Designing a minibinder against a Paenibacillus iron-sulfur cluster biosynthesis family protein

Target sequence: MHIQITDLAAQRLTESLNDQPGYFKVFYDMEGCGCNGIVVLLIVDEPAALDEQIETNLVPFYVDPKHQLNLESSMKLDSQANYSAYTLSSDSGVISSNLRLRDARAAAVGTASASDACML

Starting binder: SRDERRIRLVEWFAEQFERNGGRPSKVFLSILKRMLEEVKNGTSPAAKELRSLARELISKIERKMNQ

Predicted complex (target, then binder):
């Protein structure tokens, strides 16, 4: 499994790290607000023990093996020109034309106030 | 400081390159060169260290691309 990242996408991904290390994970958000499991790109502090590594031309990406059947063996990640989203595609078509990046690292989440007491 | 965080990030990129089997990439090289360009005029010890780390990694990658 391989993702070819364009130069513009790589630049924007690196900028999204905000000068701090982080791992990129392809995540299927099964939460009710998206309803039917939309694809999201996460930045996490570290990959989960069971995550599978996806080879790329930048840094390794990760995916929960339960969801890798929704991905293809050869993929491309591109950045939209005026934008906030990415395109993930393969030889057989577009997997997501509106792939959003969400920073899920503890430092980023910790600045979102409110009901922390209900979670971790 | 920002330069100190960037040093840590360059070190992290160097670790990812090694974990990926040291596979050279023009995109990865371009990212490192952009980091180097951002600090080319910095005079702080952190900026000097960042330039040294980035140049060393860039040279390593370029040698591998020529093999």
């Amino acid at each position: 499994m391989h993702i070819q990242i364009t130069d513009l996408a790589a630049q924007r991904l690196t900028e999204s790290l905000n000068d701090q290390p982080g791992y990129f994970k392809v995540f299927y958000d099964m939460e009710g607000c998206g309803c039917n499991g939309i694809v999201v790109l996460l930045i996490v502090d570290e990959p989960a023990a069971l995550d599978e590594q996806i080879e790329t031309n930048l840094v390794p990406f990760y995916v929960d093996p339960k969801h890798q059947l929704n991905l293809e063996s050869s993929m491309k990640l591109d950045s939209q020109a005026n934008y906030s989203a990415y395109t993930l595609s393969s030889d057989s078509g577009v997997i997501s034309s509106n792939l959003r990046l969400r920073d899920a690292r503890a430092a980023a989440v910790g600045t979102a106030s409110a009901s922390d007491a209900c979670m971790l | 400081s920002r330069d100190e965080r960037r040093i840590r990030l360059v070190e992290w990129f160097a670790e990812q390159f090694e974990r990926n089997g040291g596979r050279p990439s023009k995109v990865f090289l371009s990212i490192l060169k952009r980091m180097l360009e951002e600090v080319k005029n910095g005079t702080s010890p952190a900026a000097k260290e960042l330039r040294s780390l980035a140049r060393e990694l860039i040279s390593k990658i370029e040698r591998k691309m020529n093999q």

Every structure and outcome here reflects a computer's prediction of the interface, and none is a laboratory measurement.

Round 1. Problem: With the starting binder as the reference, the design to beat, what do the substitutions L9Y and R34Q do? Solution: They give a predicted loss. On the binder's first helix, Y9 reaches target L17 and Q20 as well as D19. On its second helix, however, Q34 gives up arginine's salt bridge to target D7 and hydrogen bond to target Q11, which may outweigh the added packing.

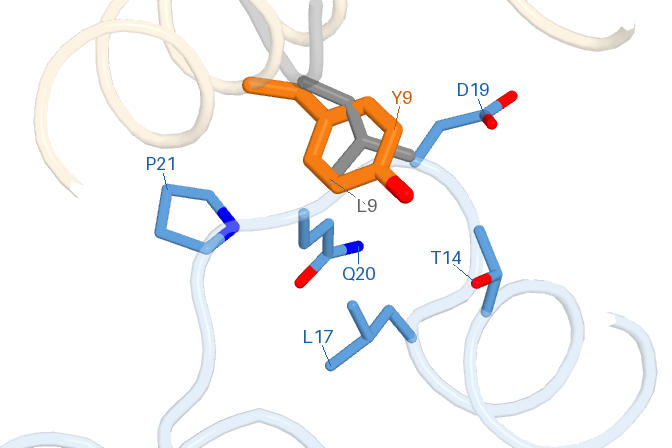
Binder L9Y near target L17, D19 and Q20, with the old side chain gray, the new one orange and target residues blue. Dashes in these pictures mark polar contacts in a single prediction; some don't hold up in repeat predictions, and the text doesn't count them.

Round 2. Problem: How does the reference respond to R2K and Q16R? Solution: The predicted loss is large. Binder R2 had formed a salt bridge with target D19, while Q16 lay against the target's hydrophobic V59. The variant cannot be placed reliably on the target, so there are no new contacts to explain the result.

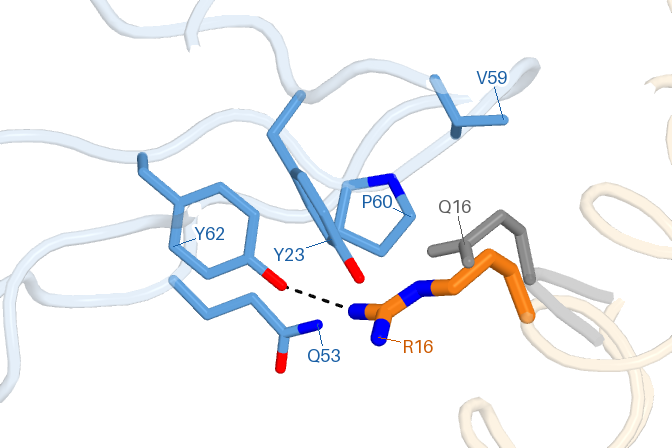
Binder Q16R with target Y23, V59 and P60.

Round 3. Problem: What about R5N with R8F? Solution: This is a large predicted loss. In the reference, R5 rests on target D19 and R8 grazes target P21. The variant's position is uncertain, but removing two positive charges near an aspartate could be unfavorable.

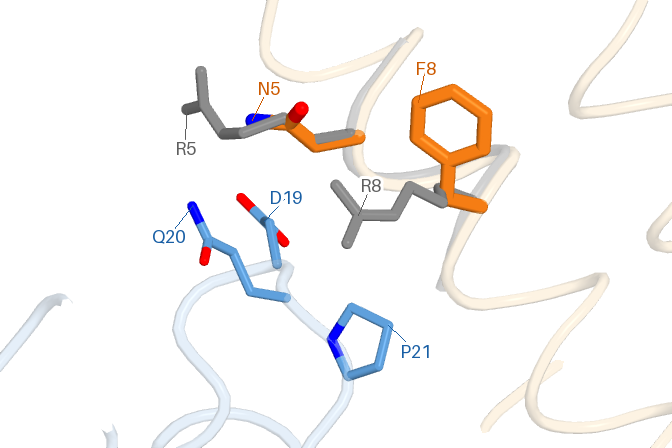
Binder R5N and R8F, overlaid on the reference pose, near target D19, Q20 and P21.

Round 4. Problem: What happens with two isoleucines, L9I and M35I? Solution: A large predicted loss follows. Binder L9 had met target D19, and M35 had only brushed target T14; now no dependable arrangement emerges. Isoleucine branches close to the backbone and may suit these helical sites less well.

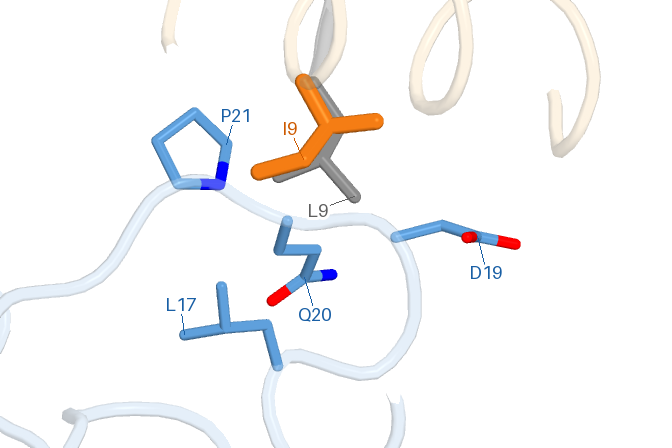
Binder L9I beside target L17, D19 and Q20.

Round 5. Problem: How do R8I and L9V fare? Solution: They bring a large predicted loss. Binder I8 now settles against target P21, and V9 touches target Q20 as well as D19. Elsewhere some contacts form, but binder W12 leaves target Y23 and binder I31 leaves target Q11. This mixed exchange does not clearly explain the drop.

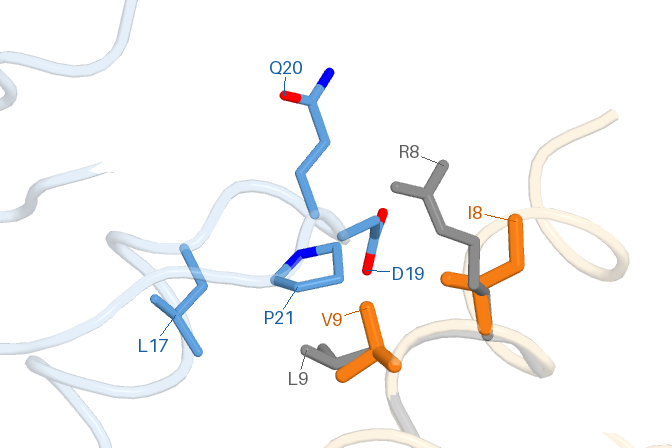
Binder L9V and R8I with target D19, Q20 and P21.

Round 6. Problem: What comes of R6K and F13N? Solution: The pair produces a large predicted loss. Binder R6 had paired with target D19, and F13 had covered target T14, L17 and V59. No trustworthy pose remains. Small, polar asparagine is plausibly a poor match for that mostly nonpolar patch, though R6K may contribute.

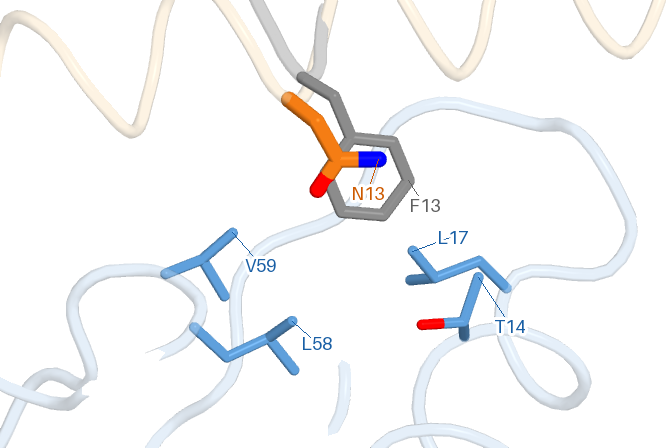
Binder F13N near target T14, L17 and V59.

Round 7. Problem: Where do N20M and I31V lead? Solution: They give a predicted gain, and the variant becomes the reference. Binder N20 only skimmed the surface, whereas M20 lies against target loop residues T56, L58, V59 and P60, which seem well suited to a flexible, nonpolar chain. The smaller V31 keeps target A10 and T14 but releases Q11, and binder W12 adds a hydrogen bond to target Y23. Neither substitution can be credited alone.

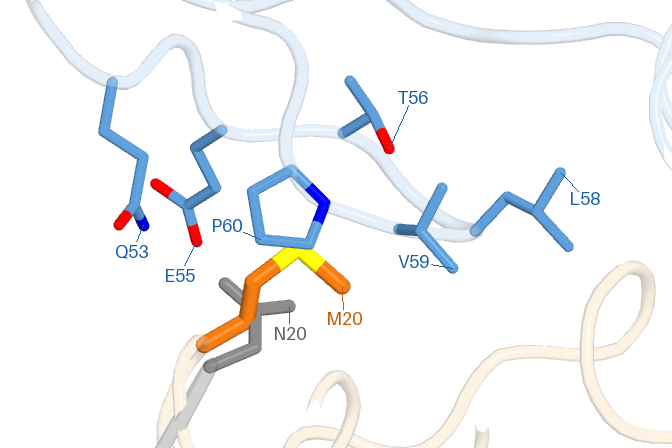
Binder N20M with target T56, L58, V59 and P60.

Round 8. Problem: What do R5A and V31L do to this reference? Solution: They cause a large predicted loss. Binder position 5 hardly engages the target before or after. L31 holds target T14 but loses A10, and the salt bridge from binder R2 to target D19 disappears. Leucine's shape may fit this target helix less well than valine's.

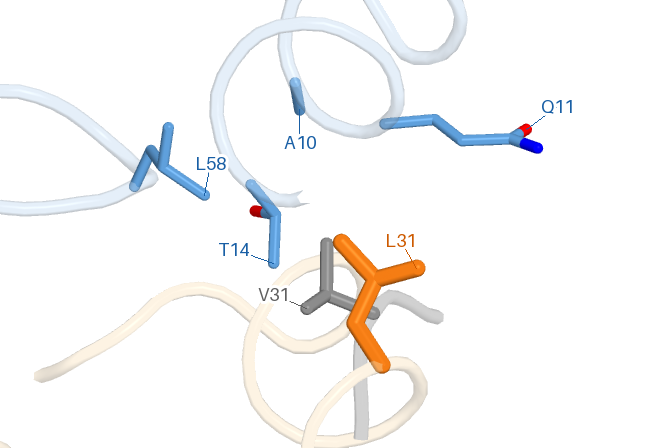
Binder V31L beside target A10, Q11 and T14.

Round 9. Problem: How does W12L with V31K compare? Solution: The result is a large predicted loss. Binder W12 had spanned target P21, G22, Y23 and V59, while V31 sat on target A10 and T14. The variant has no convincing placement. Losing the broad ring and its hydrogen bond could matter, as could putting a charge into a packed site.

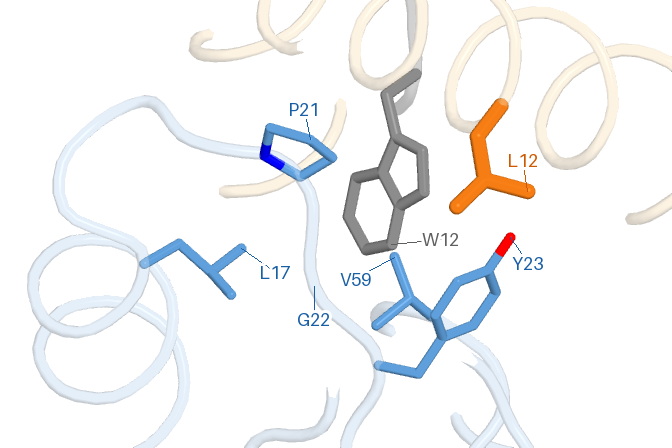
Binder W12L near target P21, G22, Y23 and V59.

Round 10. Problem: What is the effect of F28L and L53V? Solution: It is a predicted gain, so both enter the reference. Binder L28 touches target L58 as phenylalanine did, and V53, on the third helix, has no lasting target contact. Binder R5 gains a salt bridge to target D19, perhaps through a small adjustment, but the substituted residues' own contacts do not explain the gain.

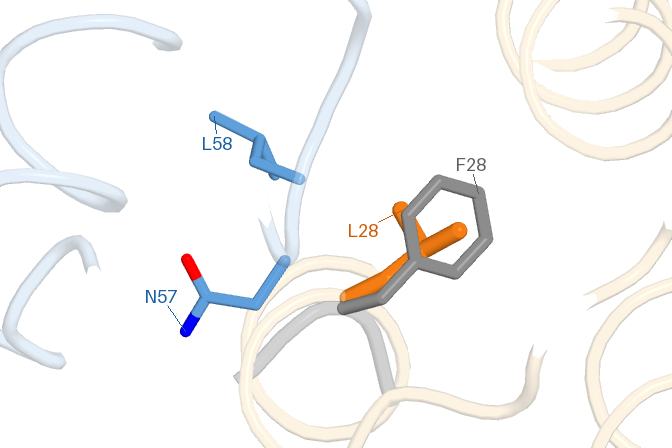
Binder F28L with target N57 and L58.

Round 11. Problem: What follows from L9K and S25L? Solution: A large loss is predicted. Binder L9 had leaned on target D19, and loop residue S25 had hydrogen-bonded to the backbone of target N57. The new geometry is too uncertain to read, but leucine lacks the hydroxyl that lets serine make such bonds.

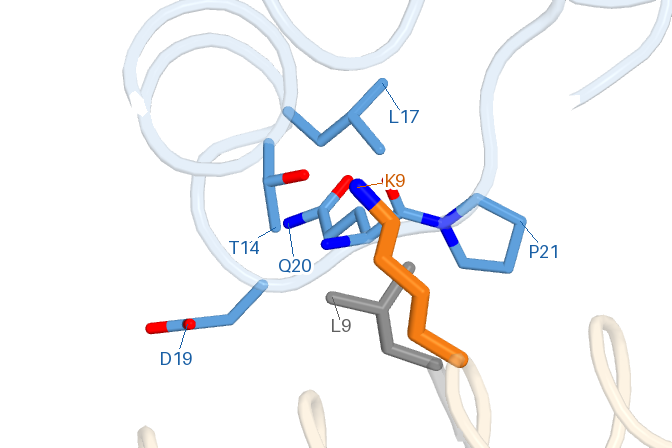
Binder L9K, overlaid on the reference pose, near target L17, D19 and Q20.

Round 12. Problem: How do W12M and R34H perform? Solution: Together they make a large predicted loss. Binder M12 keeps target P21 and G22 but loses V59 and Y23, hydrogen bond included. Binder H34 still touches target Q11, without the hydrogen bond or the salt bridge to target D7. Losing these polar links probably matters, although the two effects cannot be separated.

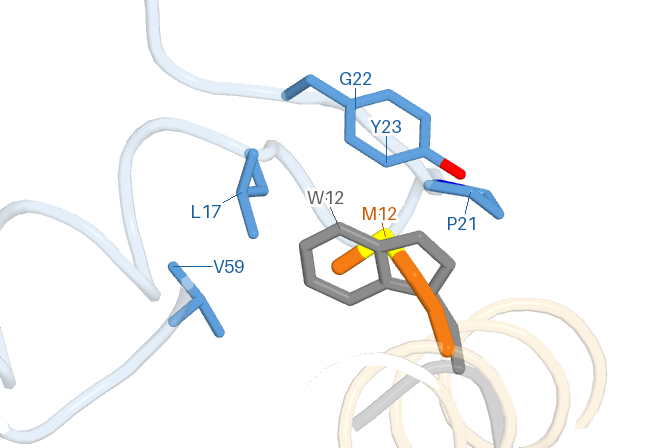
Binder W12M beside target P21, G22, Y23 and V59.

Round 13. Problem: What if the binder takes R19Q and V27D? Solution: It suffers a large predicted loss. Q19 drops arginine's hydrogen bond to target Y62. V27 had nestled against target A10, N57 and L58, whereas D27 puts a negative charge beside target D7, and binder S30 loses its hydrogen bond to that residue. Repulsion is a likely contributor.

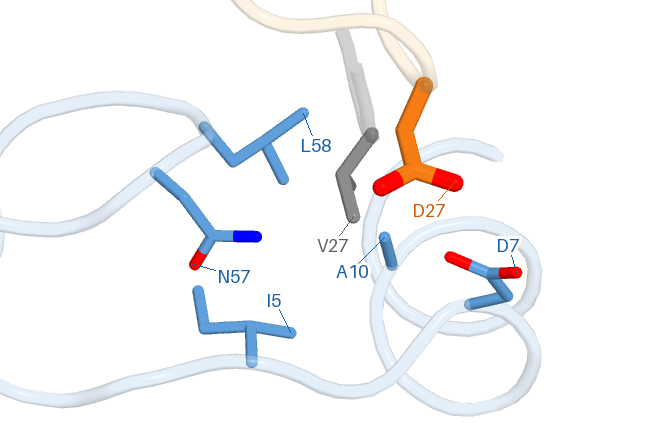
Binder V27D with target D7, A10, N57 and L58.

Round 14. Problem: And R5A with L28N? Solution: Here the predicted loss is large. Binder A5 still touches target D19 but cannot form a salt bridge, and N28 sets a polar amide against the target's nonpolar L58. The binder also shifts, breaking the hydrogen bond from its S30 to target D7. Either substitution could be responsible.

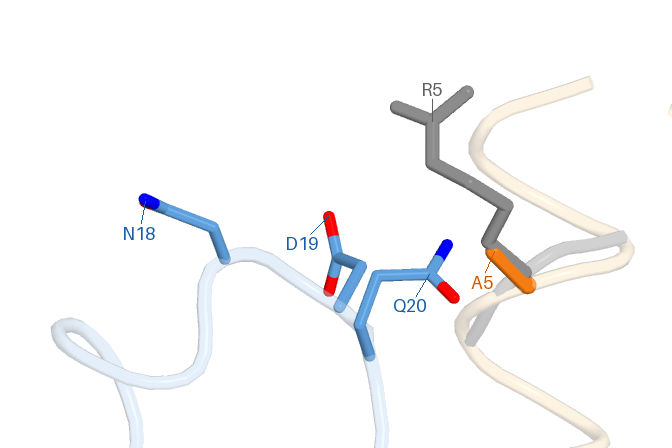
Binder R5A near target N18, D19 and Q20.

Round 15. Problem: What do F13M and L57F bring? Solution: They yield a predicted gain and are carried into the reference. Binder F13 had rested on target T14, L58 and V59, while M13 only brushes the latter two. Binder position 57 has no consistent target contact either way. Binder M20 picks up target E55, and binder L28 leaves target L58. The contacts offer no clear explanation.

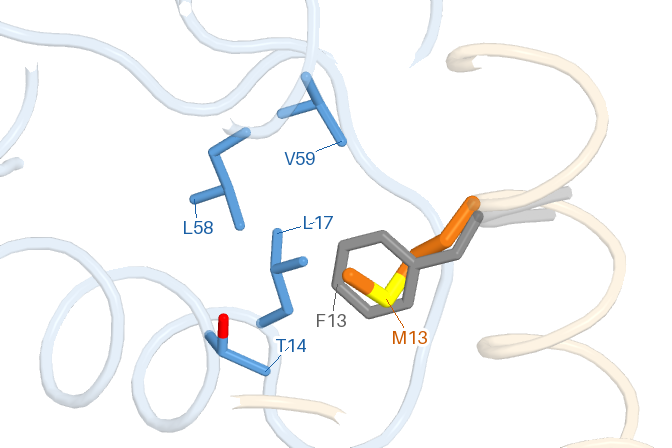
Binder F13M with target T14, L17, L58 and V59.

Round 16. Problem: How do K33R and K48R turn out? Solution: The prediction is essentially a tie, and the reference stays. Both swaps preserve charge at binder positions with no persistent target contact, which may be why little changes, even though binder V31 now reaches target Q11.

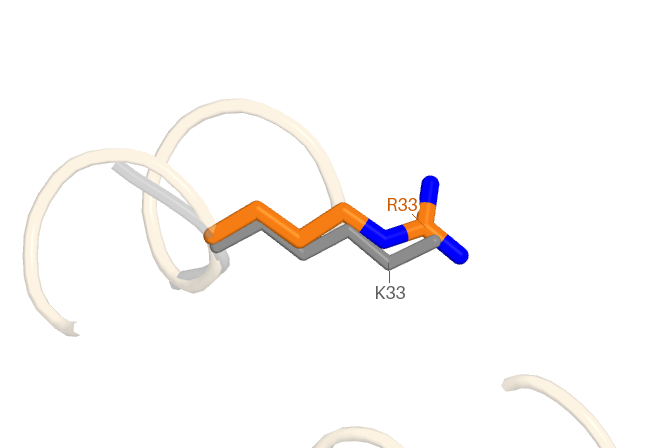
Binder K33R, with no target residue close enough to be drawn.

The best design is the reference from round 15, carrying F13M, N20M, F28L, I31V, L53V and L57F. It shows a large predicted gain over the start, and its interface is modelled with confidence.

Final binder: SRDERRIRLVEWMAEQFERMGGRPSKVLLSVLKRMLEEVKNGTSPAAKELRSVAREFISKIERKMNQ

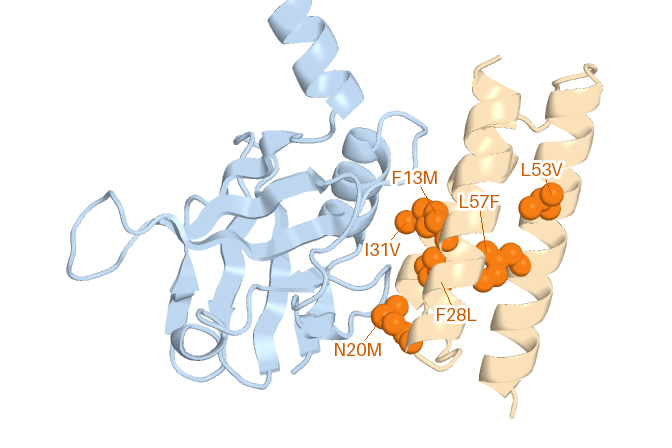
The final complex, with the target pale blue, the binder pale orange and side chains that differ from the start as orange spheres.

What does this target want from a binder? Because the substitutions came in pairs, the lessons for single positions are inferences. Along the binder's first helix, the predictions favor arginines at 2, 5 and 6 and leucine at 9, all gathered around target D19. They favor tryptophan at 12, whose ring covers target P21, G22, Y23 and V59 and hydrogen-bonds to Y23. Binder Q16 and a flexible, nonpolar methionine at 20 cover target V59 and P60, while position 13 accepts phenylalanine or methionine.

In the binder's loop, the favored design uses R23 for a salt bridge to target E55 and S25 for a hydrogen bond to the backbone of target N57. Its second helix sets compact valines at 27 and 31 against the target helix, with S30 and R34 hydrogen-bonding to target D7 and Q11, respectively.

The predictions disfavor variants that strip the binder's interface arginines, replace L9 or W12, put asparagine at 13 or 28, or place leucine or lysine at 31. They also argue against a negative charge next to target D7.